The chemical problem at this site is that it offers a binder very little grease. The surface is a patchwork of threonines, glutamines and serines, with acids and arginines set close together and a few prolines and tyrosines along the loops. Such a surface asks for hydrogen bonds, and for charges placed with care, because a charge that suits one neighbor may offend the next.

The target was a putative tail fiber protein, a gp53-like C-terminal domain-containing protein from Brucella pseudogrignonensis, possibly one domain of it. The binder was an antibody Fv, a heavy-chain and a light-chain variable domain, numbered sequentially along each chain. Every structure and every outcome here was computed; nothing was measured at the bench, so all the effects described are a model's expectations.

Target sequence: MGGVDNAAYKKLPGGLIFQTGSVTQTGTDYRINFPSAFPTACMWVKARSTYPIEGIQYLGIATTGKTASGVDIRVRNMVNGGTVQPQGSVPVEWFAVGY

Starting antibody, heavy chain then light chain: VH: QVKLQQSGAEFVKAGASVKLSCKTSGYTRIGYAIHWVKQSPGQGLEWIGEIDTYYGIPNYNQKFKGKATLTVDKSSSTAYMHLNSLTSEDSAVYYCTSYYGYSQSWGQGTTVTVSS VL: DIELTQSPLSLPVSLGDQASISCTSSQSLTNSEGNAILHWYLQKPGQSPKLLIYTASNRESGVPDRFSGSGSGTDFTLKISRVEAADLGIYFCSQIYVQPATFGGGTKLEIK

The two are predicted to dock like this:
């Protein structure tokens, strides 16, 4: 079977698979699907906002519920001296490693 | 307070193109996204796509790829939607919308009427 | 795409009545944290849609407590305990959990 080599997917020695991507979604709490499901498991996933930090505000990104096929994202705006609030329509970069 | 102000009604012939605008104000962040929604008579609401105002990168509902092109002009805080090759199926009210804190702001809508 | 099916399509009421609107999703909208990512909008005559309920049951700021949302998984309900003239219009459910964002077909709340 021929390999697939693109910016979002790379096989590595030892059977590891590296996947990356970016997304802008309307919601504050949403699920992303990896370009290809990991054959066995997603070992690690990390996501971040690509927007700059502004003044006393910081966009925090949480990942939960990872599976071989995807992960849930939660976006929150953290304001120094204020409360944590949901924030939608934020571009997010992510990467995942698995097998 | 976030406000979205849309351009006026469009009356165009089938086969033509139209460019709708959505001017934004009142944001407390330098980056946000503008979403576009189509409301057809009797067919409800459809999400067309979104565009990030900081990088200018659009994201489309696959159904509208080839029909809609989203752009933004940061200097005027204005998002645009270009609709090409218009048919009667494109006659609708088009909204721009965006999130702000716990709420979502909507423009007033732009009616597009396509005649044969 | 996730399909959202609303019922009824038209709901005639008298002022003061209770109203109940259903939305059924073709896929579960409950995320890994147990939150159901389903939203409700009201579009009053001549106006754009406005967010009413987010995440199945949370009222948007300024929304009266006579509005309540409930449900999880695939089945959701919006209730209005005592309908007022200001509540008339078209109600839409929407999901923005999985792209593309989708909307229900709408329920028109009107005076009979």
């Amino acid at each position: 079977m021929g390999g697939v080599d693109n910016a979002a997917y790379k096989k590595l020695p030892g059977g590891l698979i590296f996947q990356t991507g970016s997304v802008t979604q309307t919601g504050t709490d949403y699920r992303i699907n990896f370009p290809s499901a990991f054959p066995t498991a997603c070992m690690w996933v990390k996501a971040r906002s690509t927007y700059p930090i502004e003044g006393i505000q910081y966009l925090g990104i949480a990942t939960t519920g990872k599976t071989a096929s995807g992960v849930d994202i939660r976006v929150r705006n953290m304001v120094n001296g204020g409360t944590v609030q949901p924030q939608g329509s934020v571009p997010v970069e992510w990467f995942a490693v698995g097998y | 307070q976030v406000k979205l102000q849309q351009s006026g009604a469009e009356f165009v012939k089938a086969g033509a193109s139209v460019k709708l605008s959505c001017k934004t104000s009142g944001y407390t962040r330098i980056g946000y996204a503008i979403h576009w929604v189509k409301q057809s008579p009797g067919q409800g609401l459809e999400w067309i796509g979104e565009i990030d105002t900081y990088y200018g990168i659009p994201n489309y509902n696959q159904k509208f790829k080839g029909k809609a092109t989203l752009t933004v002009d940061k200097s005027s805080s204005t998002a645009y939607m270009h609709l090409n090759s218009l048919t009667s199926e494109d006659s609708a009210v088009y909204y721009c919308t965006s999130y702000y804190g716990y709420s979502q702001s909507w423009g007033q809508g732009t009616t597009v009427t396509v005649s044969s | 795409d996730i399909e959202l099916t609303q019922s009824p399509l038209s709901l005639p009421v008298s002022l003061g009545d209770q109203a109940s609107i259903s939305c059924t999703s073709s896929q579960s909208l409950t995320n890994s944290e147990g939150n159901a990512i389903l939203h409700w909008y009201l579009q009053k005559p001549g106006q754009s849609p406005k967010l009413l309920i987010y995440t199945a049951s949370n009222r948007e700021s300024g929304v009266p407590d006579r509005f309540s949302g409930s449900g999880s998984g695939t089945d959701f309900t919006l209730k209005i305990s005592r309908v007022e003239a200001a509540d008339l219009g078209i109600y839409f459910c929407s999901q923005i959990y999985v792209q593309p964002a989708t909307f229900g077909g709408g329920t028109k709340l009107e005076i009979k």

In the starting model, the heavy chain covered the target's loops around T26, Y51, E54 and S89. Its R29 formed a salt bridge with target E54, and its D52 hydrogen-bonded to target Y51. The light chain sat over the strands, where its S32 and Y97 both hydrogen-bonded to target D72. This antibody was the first parent. Each step was compared with the current parent, and a design replaced the parent only if it was predicted to do better.

## Step 1: heavy-chain R29V

This swap in CDR-H1 left the design about as likely to bind as the parent, by the model, and the parent stayed. Heavy-chain R29 had paired its positive charge with target E54; V29 rested against target Q57 instead. Nearby, Y32 and H35 each lost a hydrogen bond, while E50 gained one to target S89. The salt bridge probably added little on balance.

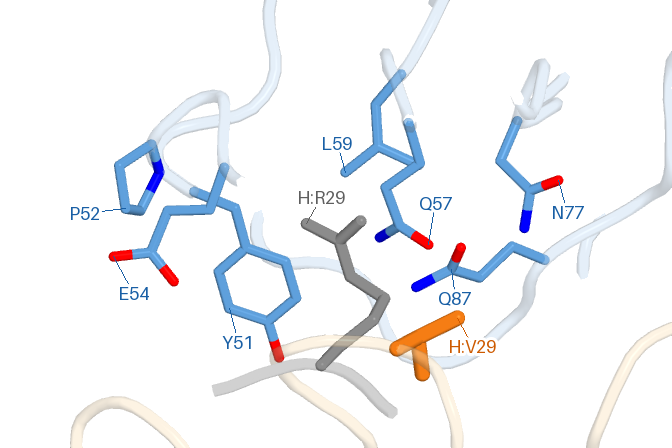
Heavy-chain R29V beside target E54 and Q57, with the old side chain in gray, the new one in orange and the target's residues in blue. Here and below, any dashes link polar atoms that lie close in one sampled model; a bond that most other predictions lack is treated as absent in the text.

## Step 2: heavy-chain I30L

One position along in CDR-H1, this swap was predicted to leave binding essentially unchanged, so the parent was kept. I30 had touched target E54 and hydrogen-bonded to it through its own backbone. L30 lost that bond but touched target P52 as well as E54. One greasy side chain had replaced another of the same size, which may be why so little moved.

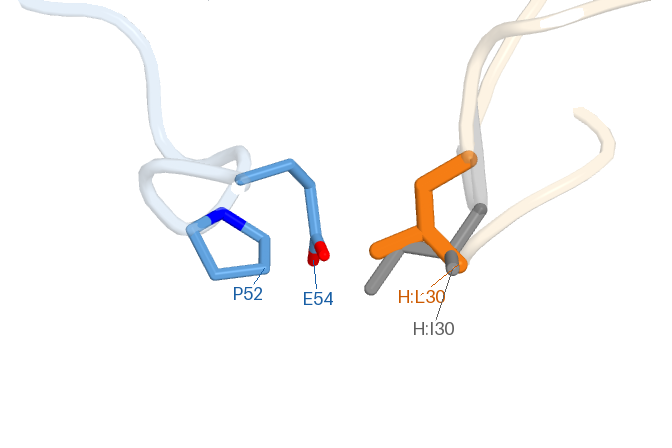
Heavy-chain I30L beside target P52 and E54.

## Step 3: light-chain N31K

This CDR-L1 swap made the design far less likely to bind, by the model, and it was dropped. In the parent, N31 only grazed target D29 and D72. With K31, the model could not settle on a reliable placement against the target, so there were no new contacts to interpret. A positive charge near two acids sounds favorable on paper; the contacts don't explain why it failed here.

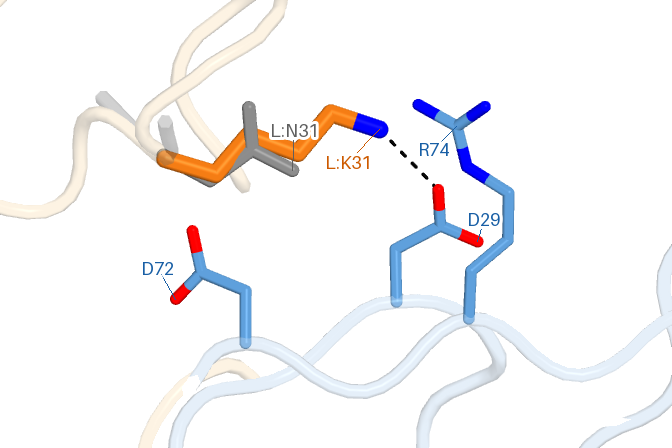
Light-chain N31K near target D29, D72 and R74.

## Step 4: heavy-chain A33E

Here a small CDR-H1 side chain became a larger, acidic one, and the swap was predicted to diminish binding. The parent stayed. Both A33 and E33 touched target S89, but the neighbors suffered: H35 lost its hydrogen bond to S89, E50 lost contact with target T24, and Y99 lost contact with target T26. The likeliest reason is bulk, with glutamate crowding a spot that alanine fitted.

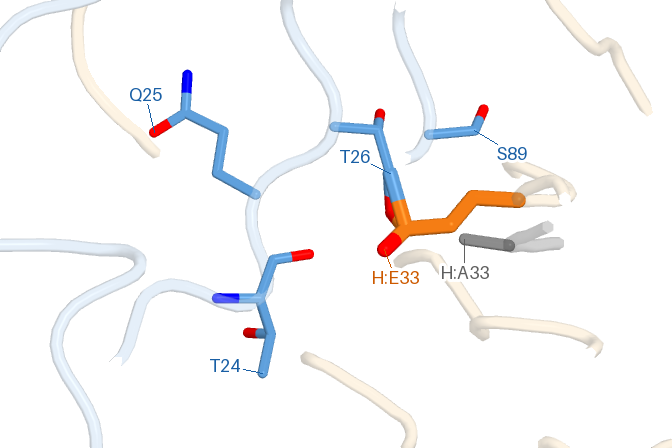
Heavy-chain A33E among target T24, Q25, T26 and S89.

## Step 5: heavy-chain Y99I

In CDR-H3, this swap was expected to leave affinity about where it was, and the parent carried on. Y99 had rested on target T26, whereas I99 made no lasting contact with the target. On the light chain, S32 picked up a contact with target T64. The tyrosine's hold on T26 was probably worth little.

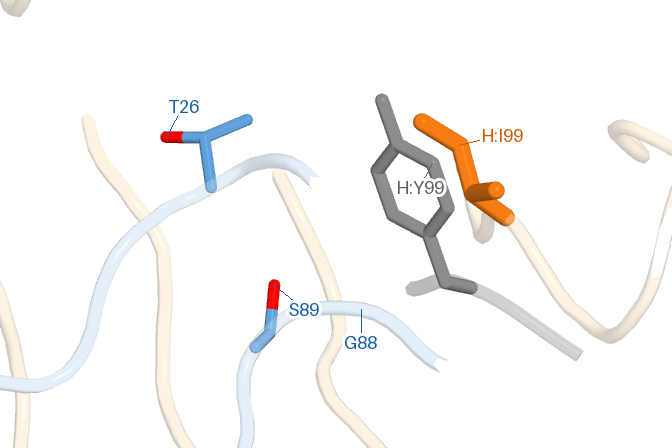
Heavy-chain Y99I near target T26, G88 and S89.

## Step 6: light-chain Y97F

This CDR-L3 swap removed a single hydroxyl group, and it was expected to reduce affinity. It was not carried forward. F97 still lay against target Y30 and R31 and kept the backbone-to-backbone hydrogen bond with R31. What disappeared was the side chain's hydrogen bond to target D72, along with its contact there. The loss suggests that an acid in this spot needs a polar partner, which phenylalanine cannot be.

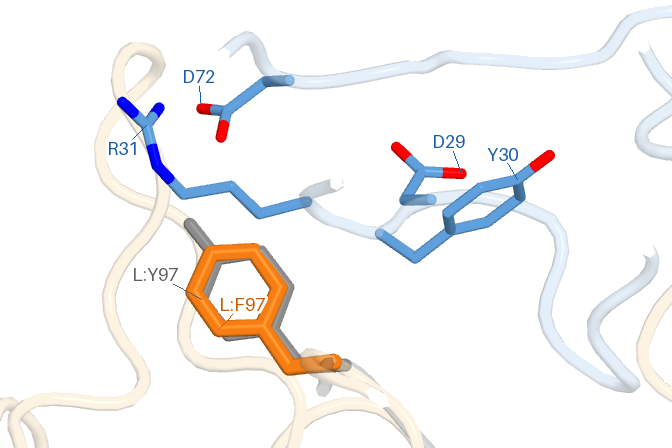
Light-chain Y97F against target D29, Y30, R31 and D72.

## Step 7: light-chain N31H

Back in CDR-L1, this swap was predicted to boost binding, and the design became the new parent. Where N31 had only grazed the target, H31 lay against target D29, Y30 and D72, and its side chain hydrogen-bonded to the backbone of I73. Light-chain S32 and E33 also gained contacts, and E33 no longer sat close to the like-charged D29. Heavy-chain H35 lost its hydrogen bond to T26. Histidine's ring and its capacity for hydrogen bonding probably matter more than positive charge, since lysine had done so badly at the same position.

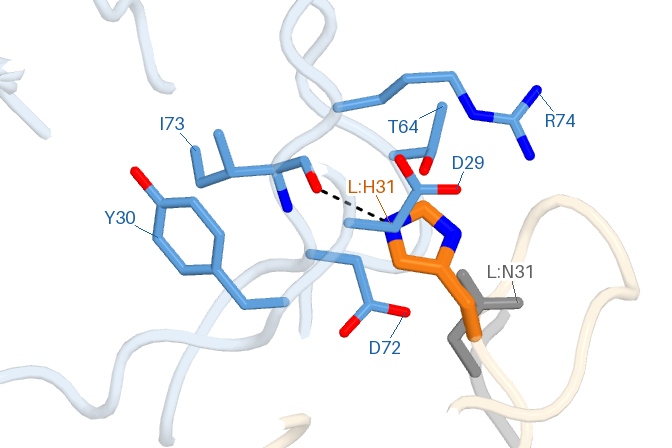
Light-chain N31H among target D29, Y30, T64, D72, I73 and R74.

## Step 8: heavy-chain G31M

In CDR-H1, this swap gave a design no more and no less likely to bind, by the model; the parent kept its place. G31 had scarcely met target Y51. M31 reached Y51, P52 and P91, but heavy-chain D52 lost both its hydrogen bond and its contact with Y51, and Y54 let go of Y51 too. The larger side chain seems to have displaced its neighbors, trading old contacts for new.

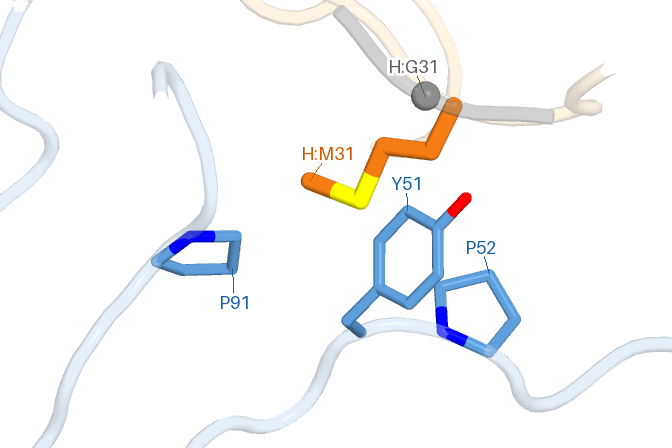
Heavy-chain G31M beside target Y51, P52 and P91.

## Step 9: heavy-chain I57K and Y99H, with light-chain I96N

These three swaps arrived together, in CDR-H2, CDR-H3 and CDR-L3, and the combination was more likely to bind, by the model. It became the new parent. I57 and Y99 had made no lasting contact in the old parent. Now K57 hydrogen-bonded to target S22, while H99 touched target T26 and hydrogen-bonded to its backbone. I96 had rested on target G27; N96 hydrogen-bonded to T26 with its side chain and to Q25 through its backbone. Light-chain Y97 also gained a backbone hydrogen bond to Q25, while Q99 lost one there. Polar side chains plausibly suit this polar stretch, but nothing here separates the three contributions.

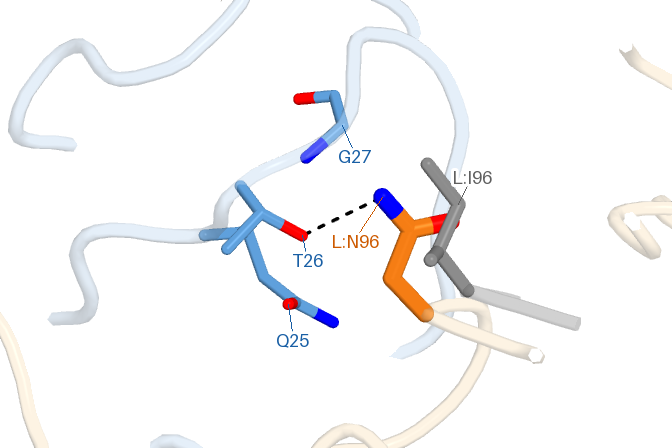
Light-chain I96N beside target Q25, T26 and G27.

## Step 10: light-chain E33L

This CDR-L1 swap was predicted to make no real difference, and the parent remained. E33 had touched target T64 and R74 and formed a salt bridge with R74. L33 kept both contacts but gave up the charge pairing. As with R29, the salt bridge appears to have contributed little on balance.

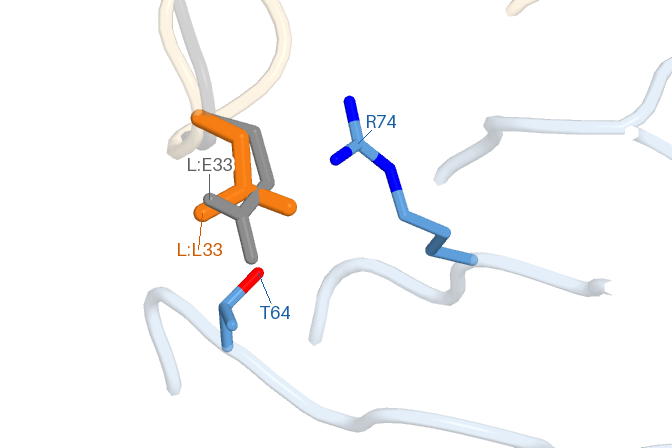
Light-chain E33L beside target T64 and R74.

## Step 11: heavy-chain Y32N

Affinity was expected to hold steady with this CDR-H1 swap, so the parent stayed. Y32 had met target Y51 through a backbone hydrogen bond, not through its side chain. N32 lost that bond and only brushed target S89. Around it, heavy-chain H35 and E50 gained hydrogen bonds to T26, while I30 and H35 lost theirs to E54 and S89. The tyrosine side chain had no listed contact to lose, which fits the flat result.

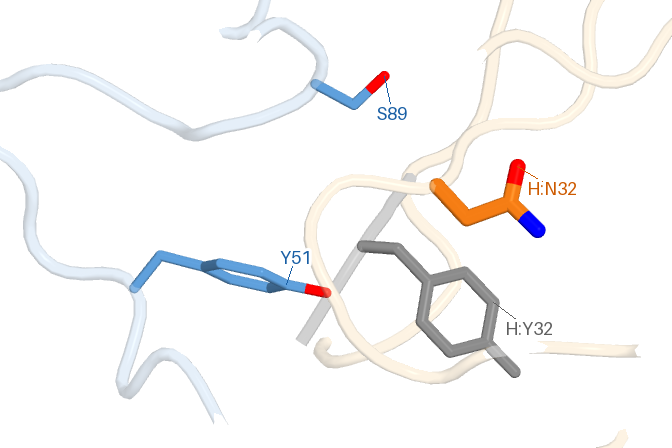
Heavy-chain Y32N near target Y51 and S89.

## Step 12: heavy-chain I30N

This swap, again in CDR-H1, was predicted to neither boost nor diminish binding, and the parent was retained. N30 kept the backbone hydrogen bond to target E54 but lost the side-chain contact that I30 had made there. That contact was probably worth little.

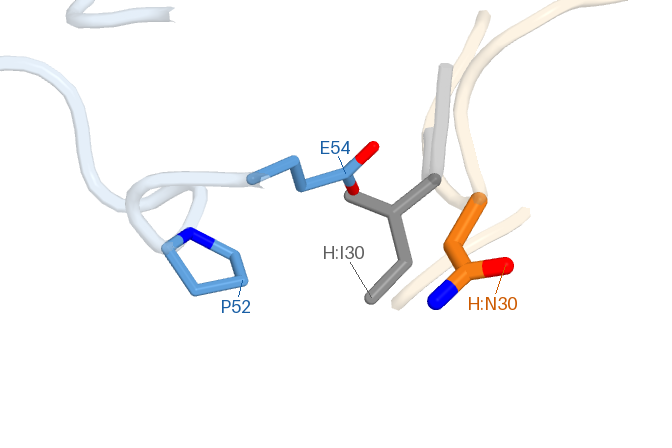
Heavy-chain I30N beside target P52 and E54.

## Step 13: heavy-chain I30K

With lysine at the same position, the design was about as likely to bind as the parent, by the model, and the parent stood. The backbone hydrogen bond to target E54 survived and the isoleucine's side-chain contact went. Despite the opposite charges, no salt bridge with E54 appeared, which may be why the lysine brought no gain.

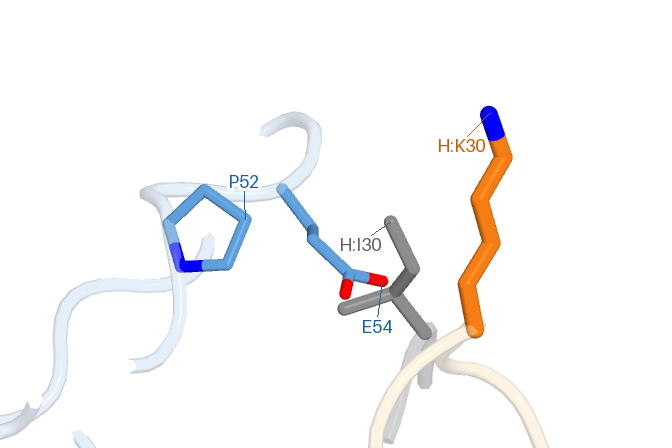
Heavy-chain I30K beside target P52 and E54.

## Step 14: heavy-chain Y102T

This CDR-H3 swap was expected to leave affinity much the same, and it was not carried forward. Y102 had lain against target P86; the smaller T102 only skimmed it. Heavy-chain H35 also lost its hydrogen bond to S89. The contacts pointed to a loss that the prediction did not show, and they don't explain why.

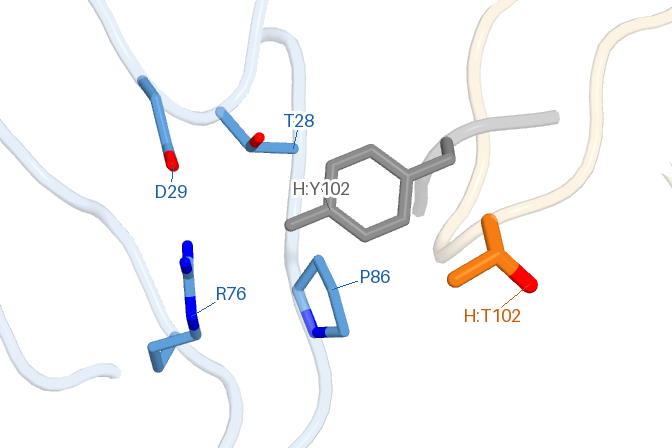
Heavy-chain Y102T near target T28, D29, R76 and P86.

## Step 15: heavy-chain I30A

Trimming this CDR-H1 side chain to alanine brought no predicted change in binding, so the parent continued. A30 held the backbone hydrogen bond to target E54 and lost the side-chain contact. Leucine, asparagine, lysine and alanine had now all come out level here, which suggests that the side chain at this position matters little.

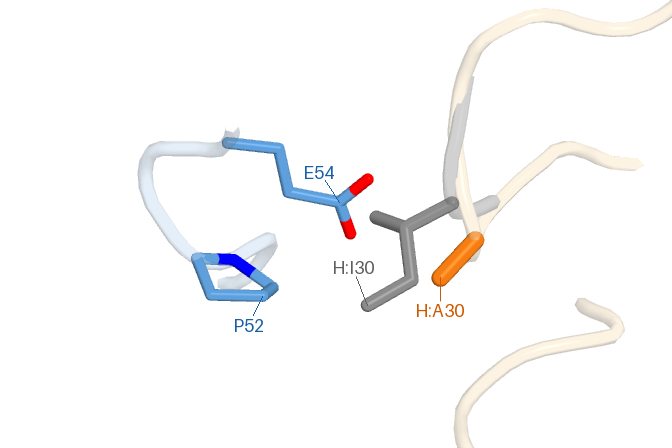
Heavy-chain I30A beside target P52 and E54.

## Step 16: heavy-chain Y32E

This swap in CDR-H1 was predicted to leave binding level with the parent, which stayed in place. As with asparagine, E32 lost the backbone hydrogen bond to target Y51 and only skimmed S89. I30 moved from E54 to Y51, H35 lost its bond to S89, and N59 gained one to the backbone of T24. The result again suggests that the tyrosine side chain is dispensable.

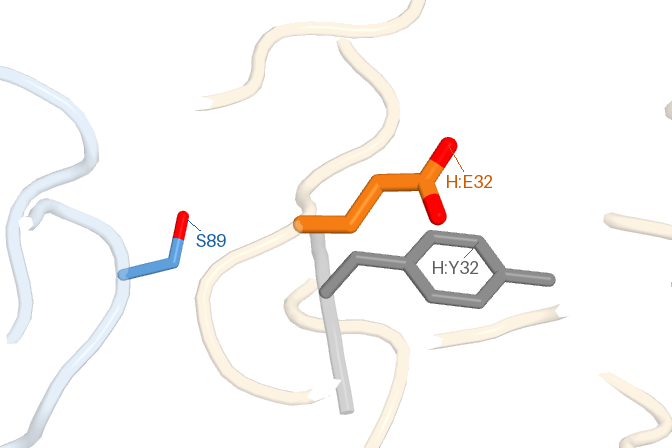
Heavy-chain Y32E near target S89, with the old binder laid onto the new pose.

## Step 17: heavy-chain H35R

At the end of CDR-H1, this swap was expected to enhance affinity, and the design became the new parent. H35 had touched target T26 and hydrogen-bonded to S89; R35 hydrogen-bonded to T26 instead. Heavy-chain E50 gained hydrogen bonds to both the side chain and the backbone of T26. In exchange, light-chain N96 lost its side-chain bond to T26, and Y97 lost its backbone bond to Q25. Arginine's length and positive charge may suit a place close to the binder's own acidic E50.

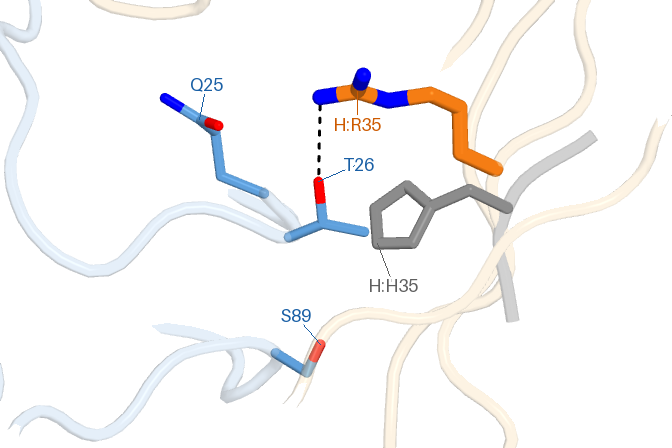
Heavy-chain H35R among target Q25, T26 and S89.

## Step 18: heavy-chain I51L and D52Q, with light-chain S32K

These three swaps, two in CDR-H2 and one in CDR-L1, together made the design less likely to bind, by the model, and the parent was kept. I51 had only grazed target T24, and L51 held nothing steadily. D52 gave up its hydrogen bond and contact with target Y51; Q52 turned to T24 and S89. K32 kept its backbone bond to target D72 but lost the serine side chain's hydrogen bonds to T64, G65 and D72. Lost polar contacts may account for the drop, though the blame cannot be divided among the three.

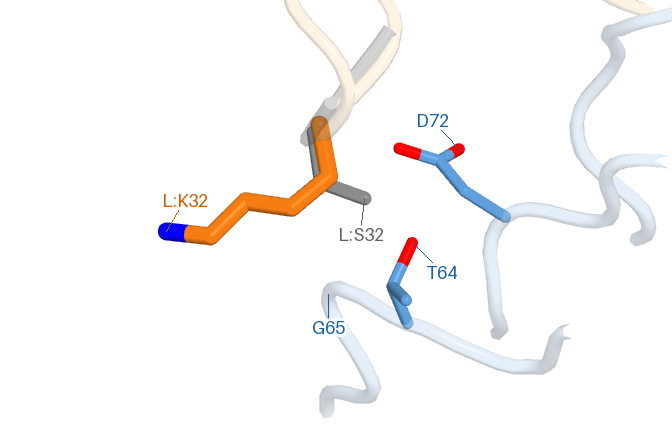
Light-chain S32K beside target T64, G65 and D72.

## Where the design ended up

The best design was the parent from the H35R step. It carried heavy-chain H35R, I57K and Y99H and light-chain N31H and I96N, and it was predicted to be far more likely to bind than the starting antibody.

Final antibody, heavy chain then light chain: VH: QVKLQQSGAEFVKAGASVKLSCKTSGYTRIGYAIRWVKQSPGQGLEWIGEIDTYYGKPNYNQKFKGKATLTVDKSSSTAYMHLNSLTSEDSAVYYCTSHYGYSQSWGQGTTVTVSS VL: DIELTQSPLSLPVSLGDQASISCTSSQSLTHSEGNAILHWYLQKPGQSPKLLIYTASNRESGVPDRFSGSGSGTDFTLKISRVEAADLGIYFCSQNYVQPATFGGGTKLEIK

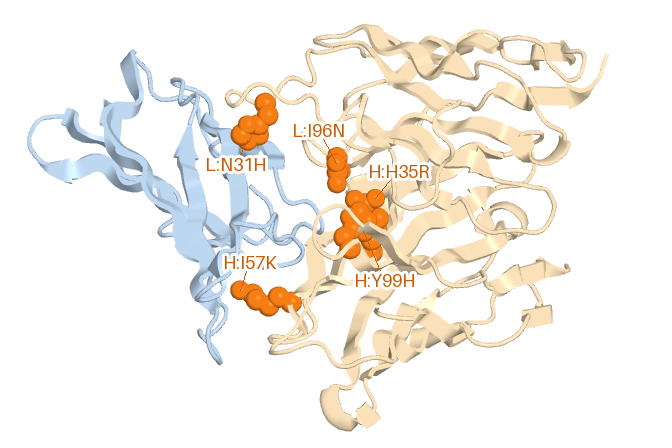
The whole final complex, with the target in pale blue, the binder in pale orange and the side chains that differ from the start shown as orange spheres.

## What this target wants from a binder

The predictions favor polar side chains around target T26. In the final model, heavy-chain R35, E50 and H99 all hydrogen-bonded to it. Arginine at heavy-chain 35 was supported by a swap made alone. Histidine at 99 and asparagine at light-chain 96 were supported only as part of a trio with K57, whose bond to S22 was absent from the final contacts.

Over the strands, the predictions favor light-chain side chains that answer target D72 with hydrogen bonds or a ring. Tyrosine at 97 should keep its hydroxyl. Histidine suited position 31, where lysine was strongly disfavored, so positive charge near these acids is no safe rule. Serine at 32 and heavy-chain D52, which held target Y51, look worth keeping, but they were tested only together.

Heavy-chain 33 favors a small residue over glutamate. Heavy-chain 29, 30, 31, 32 and 102 and light-chain 33 tolerated every swap tried, and gained from none. The salt bridges at heavy-chain 29 and light-chain 33 could go without a predicted penalty. On this surface, the predictions favor well-placed hydrogen bonds over added charge or bulk.